The binder covers a mixed surface on a RimJ/RimL family protein N-acetyltransferase from Chitinophaga, where aromatic and aliphatic side chains, several arginines and accessible backbone groups are spread across loops, helices and strands. The binder is a 63-residue minibinder. All structures and outcomes here are computed rather than measured, with each effect on binding inferred from a model of the complex and an assessment of its interface.

Target sequence: MNFNTDTYRLQLKNLTLHHAPFILELLNTEGWKTFIGERYIHTILDARAYIQRINGNPDIDYYVVYLKDTASPIGMISLIQRTYLPYRDIGYAFLPRYTGNGYALEAAKCVMDGLIAHTKQPVLYATTFPHNVSSIRLLDKLGLKLKQELQREHEEKLLLYEVDLDALRQQQK

Starting binder sequence: MAVHMFGSGDYEEQKEMAGIYALKLLKRLMPGAGAGVYKAKLKAFAKLPLKEQKAVLKELEKM

Predicted structure:
Amino acid sequence: MNFNTDTYRLQLKNLTLHHAPFILELLNTEGWKTFIGERYIHTILDARAYIQRINGNPDIDYYVVYLKDTASPIGMISLIQRTYLPYRDIGYAFLPRYTGNGYALEAAKCVMDGLIAHTKQPVLYATTFPHNVSSIRLLDKLGLKLKQELQREHEEKLLLYEVDLDALRQQQK
Amino acid sequence: MAVHMFGSGDYEEQKEMAGIYALKLLKRLMPGAGAGVYKAKLKAFAKLPLKEQKAVLKELEKM
């Protein structure tokens, strides 16, 4: 899905093979490994293959977030259609040095605004671990509310957050 | 430090990527084995819960 690409400080771009060095760096951060999970991306070649696999999957969209001032990639927003959810969820991951400046919230709002403006998706979801306090704070600032806990076989417990996008569309009229 | 949102769908994706990496390690450790050997080992590997898959991969890396 293509949508709004610019915010005050940021530009969002579709994931391409040119992002292989960035993907290699991001997926090897401690935050990614702890909260998202290992992907075993060890080389640029691994990263290119991973990008091709992601871009070949119609249920997954990755958007690379750029800081306009430096023209450098700083993070990533995901929209994923999960088998156990009726609509896409939103996720994000940012390089550690670009946290604490509101970039993740700014980028996530850009994506949510795109869903509101350019799709009919009625609800946006997000999932996070109960111990991921910074993610929970971001979801609250983004306006998502805790709906329920998810406990699937062999998986750790997750918190399911949601927001009614149709309600937000009506507020913007 | 912040700011990673995490989807539970990453469990299935982690398992898929673990399988891809397992094949890479098996080909390094057993070059020239037939495709049927890799397929049988990967089938057994795929049935393991993710935690056990991670432990197997760590052992394979040491070999």
């Amino acid at each position: 899905m293509n949508f709004n690409t610019d915010t005050y400080r940021l530009q969002l771009k579709n994931l391409t093979l040119h992002h292989a060095p960035f993907i290699l760096e991001l997926l090897n951060t401690e935050g990614w490994k702890t909260f998202i999970g290992e992907r075993y991306i060890h080389t640029i070649l691994d990263a290119r293959a991973y990008i091709q696999r992601i871009n070949g999957n119609p249920d997954i969209d990755y958007y690379v977030v750029y800081l306009k001032d430096t023209a450098s990639p700083i993070g990533m927003i995901s929209l994923i259609q999960r088998t156990y959810l009726p609509y896409r969820d939103i996720g994000y991951a940012f390089l550690p040095r670009y946290t604490g400046n509101g970039y993740a919230l700014e980028a996530a709002k850009c994506v949510m605004d795109g869903l509101i403006a350019h799709t009919k998706q009625p609800v946006l979801y997000a999932t996070t671990f109960p111990h991921n306090v910074s993610s929970i704070r971001l979801l609250d600032k983004l306006g998502l509310k805790l709906k329920q806990e998810l406990q699937r076989e062999h998986e750790e417990k997750l918190l399911l957050y949601e927001v009614d996008l149709d309600a937000l569309r009506q507020q913007q009229k | 430090m912040a700011v990673h949102m995490f989807g539970s769908g990453d469990y299935e994706e982690q398992k898929e990527m673990a399988g891809i990496y397992a094949l890479k390690l098996l080909k390094r450790l057993m070059p020239g084995a037939g495709a049927g050997v890799y397929k049988a080992k990967l089938k057994a590997f795929a049935k393991l819960p993710l935690k056990e898959q991670k432990a197997v991969l760590k052992e394979l890396e040491k070999m």

## Round 1: position 6

Swapping binder Phe6 to Tyr leaves predicted binding about the same. This loop residue trades packing against target Phe35 for packing against Ile36, apparently an even exchange. The starting design remains the running best.

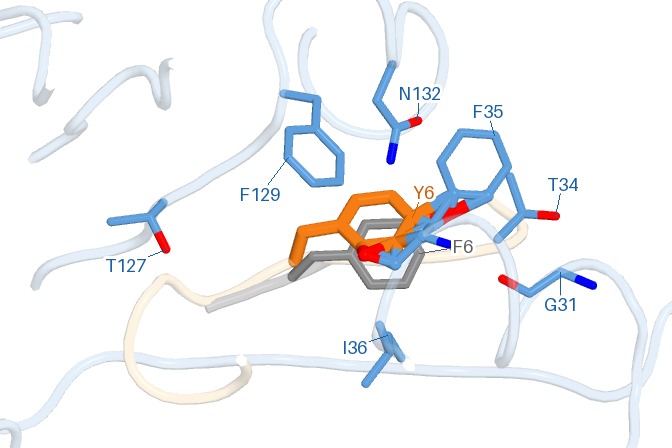
Phe6 to Tyr, with the old side chain gray, the new one orange, and target residues including Phe35 and Ile36 blue. In every panel, a dashed line is a polar contact in that particular model; the text counts only contacts that most of the models share.

## Round 2: position 21

With binder Tyr21 to Ala, predicted binding is weaker. In the first helix, tyrosine rests against target Tyr40 and His42, whereas alanine reaches only Tyr40. Binder Pro49 also loses contact with target His154. A large ring probably helps by spanning both neighbouring residues, and the swap is dropped.

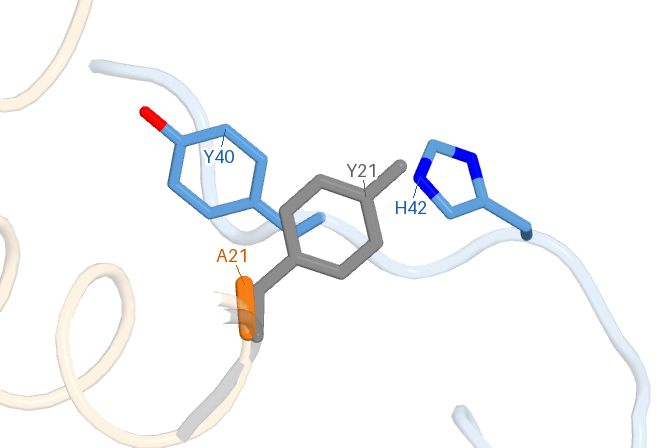
Tyr21 to Ala beside target Tyr40 and His42.

## Round 3: positions 2, 10 and 21

Ala2 to Phe, Asp10 to Ser and Tyr21 to His together score below the running best. On the binder's strand, phenylalanine only grazes target Thr99. Serine in the loop replaces salt bridges to target Arg39 and Arg82 with a hydrogen bond to the Ile36 backbone, and histidine misses target His42. New packing by binder His4 and Met5 seems insufficient to offset these losses.

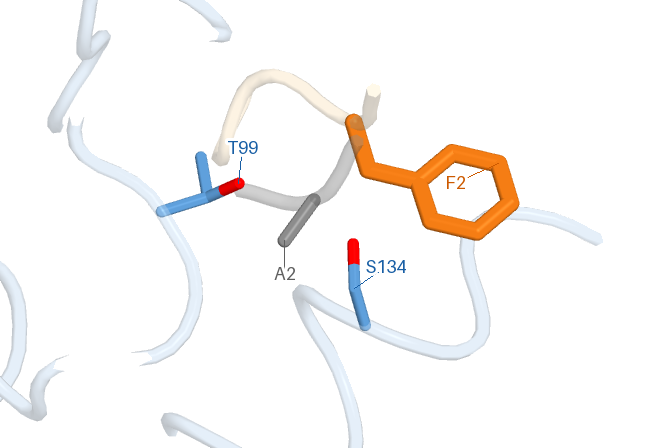
Ala2 to Phe near target Thr99 and Ser134.

## Round 4: positions 9, 21 and 49

Combining Gly9 to Glu, Tyr21 to Ile and Pro49 to Leu makes predicted affinity far lower. Beforehand, the loop glycine lies at the fringe of target Arg82 and Tyr84, the tyrosine covers Tyr40 and His42, and the loop proline meets His154. The variant cannot be placed reliably, so contacts cannot identify the cause.

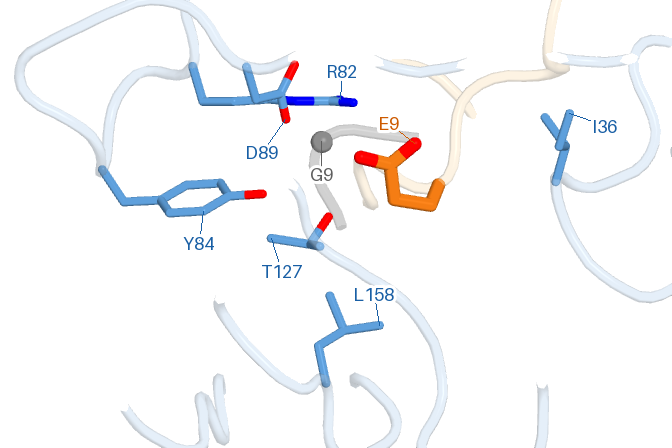
Gly9 to Glu, overlaid on the earlier pose, near target Arg82, Tyr84 and Asp89.

## Round 5: positions 3, 10 and 24

The predicted effect of Val3 to Leu, Asp10 to Leu and Lys24 to Arg is negative. Binder Leu3 settles against target Ser134, and Arg24 preserves the first helix's salt bridge to target Asp46. Leu10 touches target Arg82 but cannot pair with its charge or that of Arg39, plausibly the main cost.

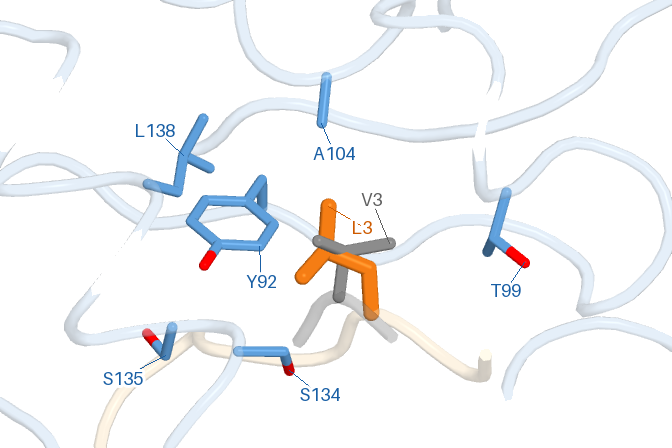
Val3 to Leu among target Tyr92, Thr99 and Ser134.

## Round 6: positions 8 and 16

Ser8 to Thr with Glu16 to Asp scores roughly level with the running best and is not retained. Loop position 8 exchanges a backbone hydrogen bond to target Thr127 for packing against Phe129, while the shorter helix acid still pairs with target Arg53. Binder Glu12 loses both an attraction to target Arg152 and a repulsion from Glu155, changes that may cancel.

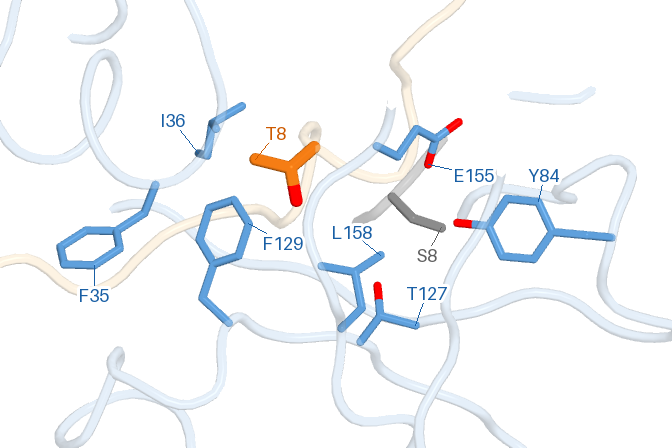
Ser8 to Thr near target Thr127 and Phe129.

## Round 7: positions 4, 6 and 17

With His4 to Asn, Phe6 to Tyr and Met17 to Gln, predicted binding is stronger. In the first helix, glutamine keeps methionine's packing against target Arg39, Tyr50 and Arg53, and adds hydrogen bonds to Arg53 and the Arg39 backbone. Binder Asn4 meets target Tyr92, and binder Tyr6 lies against target Ile90, Gly91 and Thr127. Elsewhere in the binder, Val3 and Met5 gain packing while Glu12 and Glu16 lose salt bridges.

An amide appears well suited to the polar surroundings of position 17, although its contribution is not isolated. All three swaps enter the running best.

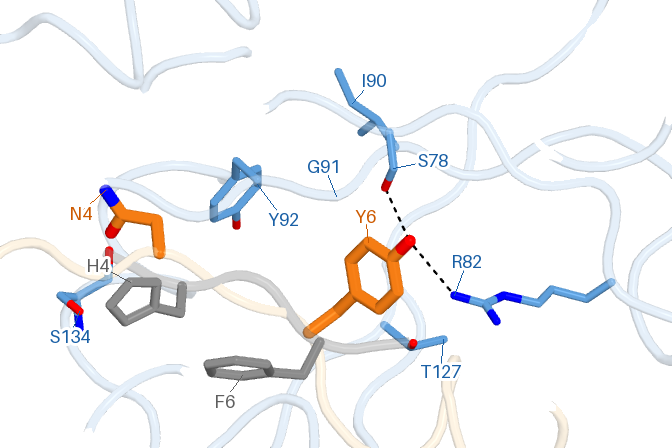
Phe6 to Tyr and His4 to Asn near target Ile90, Gly91, Tyr92 and Thr127.

## Round 8: position 4

Asn4 to Tyr leaves predicted affinity essentially unchanged. This strand position gives up packing against target Tyr92 and gains a backbone hydrogen bond to Ser134, while neighbouring contacts rearrange. The ring seems to offer no net advantage, and asparagine stays.

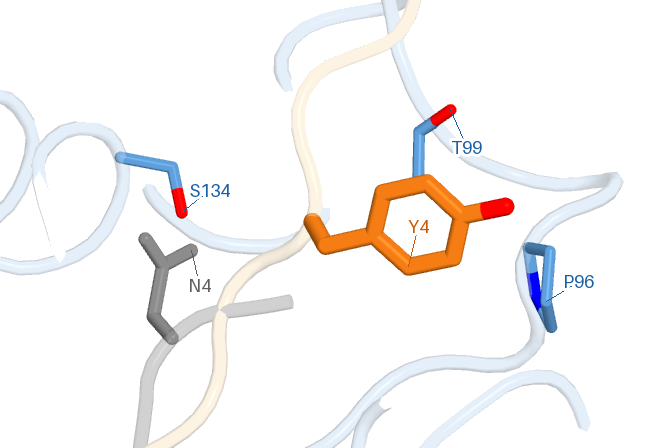
Asn4 to Tyr near target Pro96, Thr99 and Ser134, with the old binder overlaid on the new pose.

## Round 9: positions 3, 11 and 12

The variant carrying Val3 to Trp, Tyr11 to Arg and Glu12 to Lys scores below the running best. The binder shifts, and position 3's backbone hydrogen bond moves from target Ser134 to Thr99. In the helix, Arg11 pairs with target Glu156 and bonds to the Thr34 and Ile36 backbones, but Lys12 loses glutamate's hydrogen bond to target Thr83. Binder Asn4 and Met5 also leave their earlier packing partners, which may outweigh the new contacts.

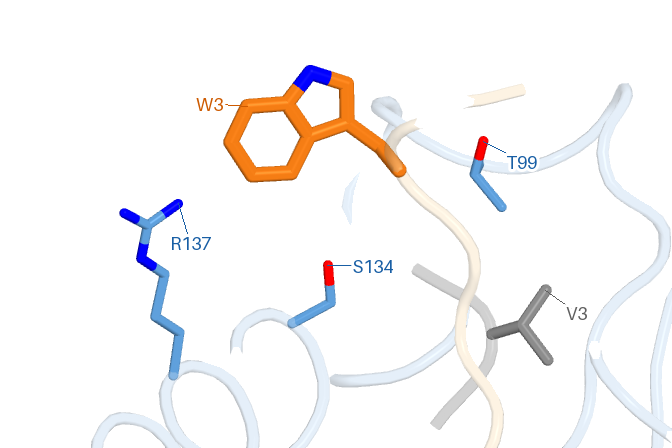
Val3 to Trp near target Thr99, Ser134 and Arg137, with the old binder overlaid on the new pose.

## Round 10: positions 3, 14 and 49

After Val3 to Asn, Gln14 to Tyr and Pro49 to Tyr, predicted binding is far weaker. In the running best, valine contacts target Gly31 and Ser134, the helix glutamine bonds to the Ile36 backbone, and proline rests against His154. No dependable arrangement emerges for the variant, leaving the responsible swap unknown.

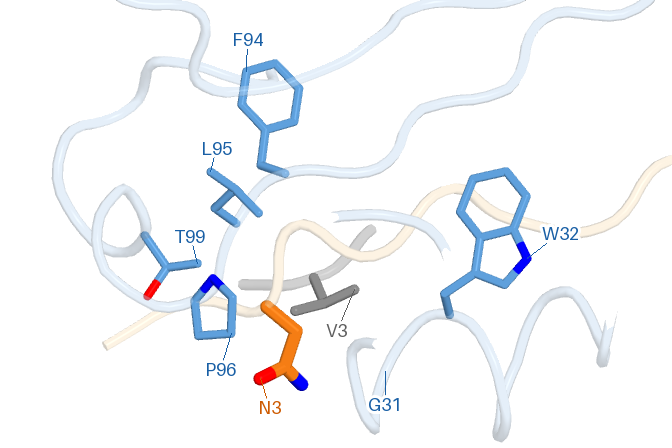
Val3 to Asn, overlaid on the earlier pose, near target Gly31, Trp32 and Thr99.

## Round 11: positions 3, 6 and 13

Val3 to Tyr, Tyr6 to Gln and Glu13 to Tyr have a large negative predicted effect. Binder Tyr3 adds contact with target Phe35, and Gln6 bonds to the target backbone at Ile90, Tyr92 and Thr127. However, helix position 13 trades its salt bridge to target Arg53 for packing against Arg39 and Tyr50, and binder Gln14 loses target Ile36 and Gly37. Removing an acid beside these arginines is one plausible cause.

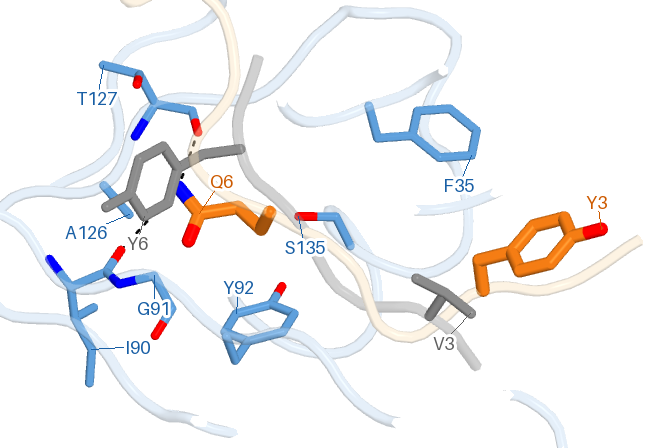
Tyr6 to Gln and Val3 to Tyr near target Phe35, Ile90, Tyr92 and Thr127.

## Round 12: positions 2, 6 and 12

Ala2 to Val, Tyr6 to Gly and Glu12 to Ser make little difference to predicted affinity and are not kept. All three positions lose most or all of their target contact, and binder Asp10 loses its bridge to target Arg39 while gaining contact with Tyr84. The contacts do not explain this tolerance.

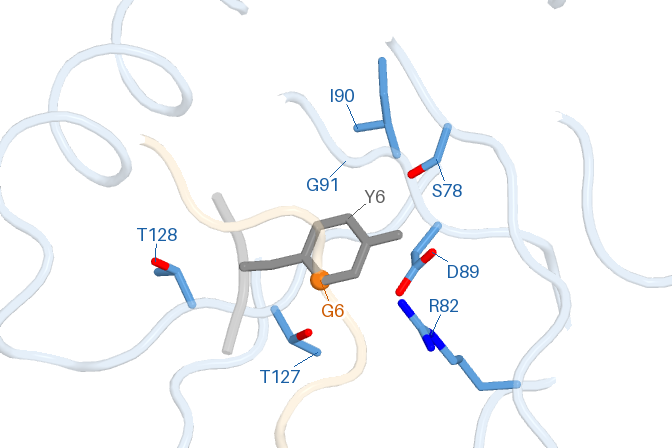
Tyr6 to Gly near target Ile90, Gly91 and Thr127.

## Round 13: positions 13 and 57

With Glu13 to Asp and Leu57 to Ile, predicted affinity is higher. Aspartate keeps the salt bridge to target Arg53, adds one to Arg39 and hydrogen bonds to Tyr50. In the third helix, isoleucine rests against target Tyr40 as leucine does. Binder Ser8 and Tyr11 gain hydrogen bonds, while the strand sheds some packing. The shorter acid's fit is the likelier explanation, but neither swap is tested alone. Both join the running best.

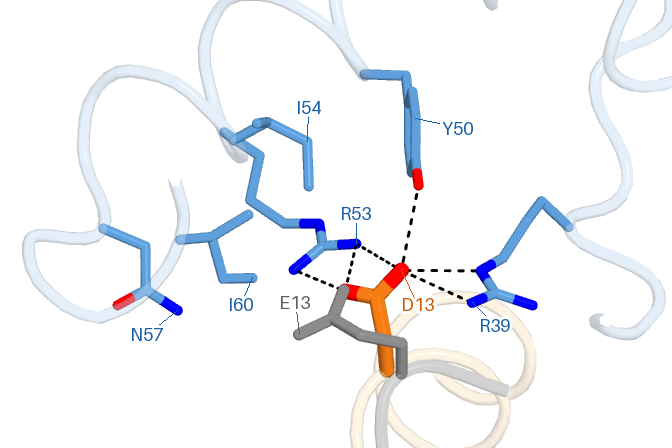
Glu13 to Asp among target Arg39, Tyr50 and Arg53.

## Round 14: position 10

Asp10 to Ser alone scores far below the running best. The salt bridge to target Arg82 disappears, and serine only brushes Ile36 and Arg82. Binder Asp13 picks up that arginine but loses its hydrogen bond to target Tyr50, and binder Ser8 releases target Thr127. The loop's negative charge thus appears to support the surrounding contacts too.

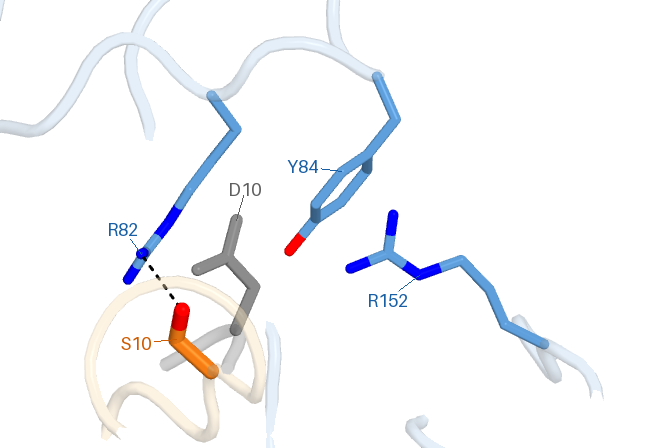
Asp10 to Ser near target Arg82, Tyr84 and Arg152.

## Round 15: position 6

For Tyr6 to Arg, the predicted effect is positive. As modelled in the running best, tyrosine now sits among target Gly31, Trp32, Phe35, Ile36 and Ala93, with hydrogen bonds to Thr29, Phe94 and Asn132. Arginine instead bonds to the Phe35 backbone and lies along Phe35, Ile36 and Phe129. Its flexible stem and polar tip may suit this patch, though the contacts alone do not show why it outranks tyrosine. The swap is carried forward.

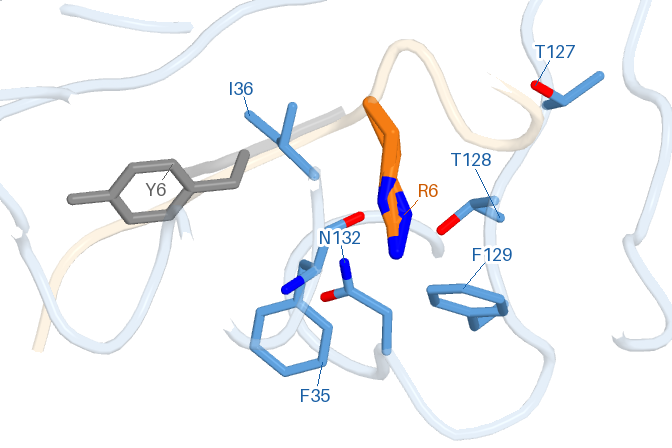
Tyr6 to Arg near target Phe35, Ile36 and Phe129, with the old binder overlaid on the new pose.

## Round 16: positions 2, 16 and 21

Ala2 to Ile, Glu16 to Ser and Tyr21 to Phe make predicted binding far weaker. Position 2 stays marginal, serine largely withdraws from target Arg53, and phenylalanine still covers target Tyr40 and His42. Lost packing or the missing hydroxyl may contribute, but these modest changes do not account for so large a drop.

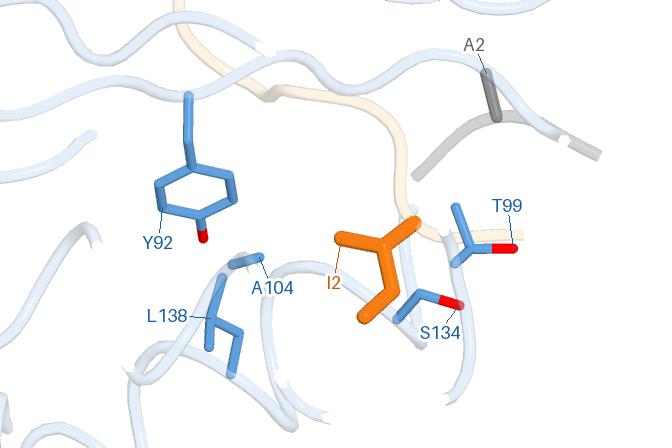
Ala2 to Ile near target Tyr92, Thr99 and Ser134, with the old binder overlaid on the new pose.

## The overall best and the target's preferences

The overall best comes from round 15 and scores far above the start, with a confidently predicted interface. Its net swaps are His4 to Asn, Phe6 to Arg, Glu13 to Asp, Met17 to Gln and Leu57 to Ile.

Final binder sequence: MAVNMRGSGDYEDQKEQAGIYALKLLKRLMPGAGAGVYKAKLKAFAKLPLKEQKAVIKELEKM

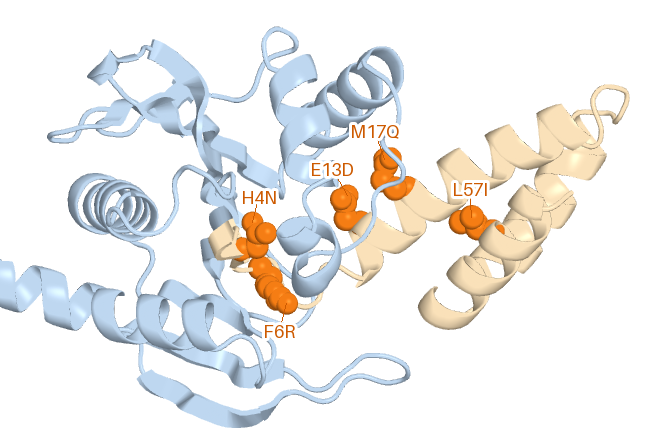
The final complex, with the target pale blue, the binder pale orange, and side chains that differ from the start as orange spheres.

The predictions favor acids facing the target's arginines: binder Asp10 pairs with Arg39 and Arg82, and binder Asp13 with Arg39 and Arg53. Beside them, glutamines at 14 and 17 supply hydrogen bonds to the target backbone. Further along, the models favor tyrosine at 21 across target Tyr40 and His42, supported by an aliphatic residue at 57 and a positive charge at 24 facing target Asp46. Binder Asn4 and Met5 hold the strand against target Tyr92 to Phe94. Position 6 tolerates varied side chains, with arginine preferred over tyrosine.

Single swaps support the choices at 6, 10 and 21, while the rest draw on combined swaps or modelled contacts. The predictions argue most directly against removing the charge at 10 or cutting position 21 back to alanine. More tentatively, they disfavor tyrosine at 13 and replacing Val3 or Pro49, changes seen only in combinations with lower predicted affinity.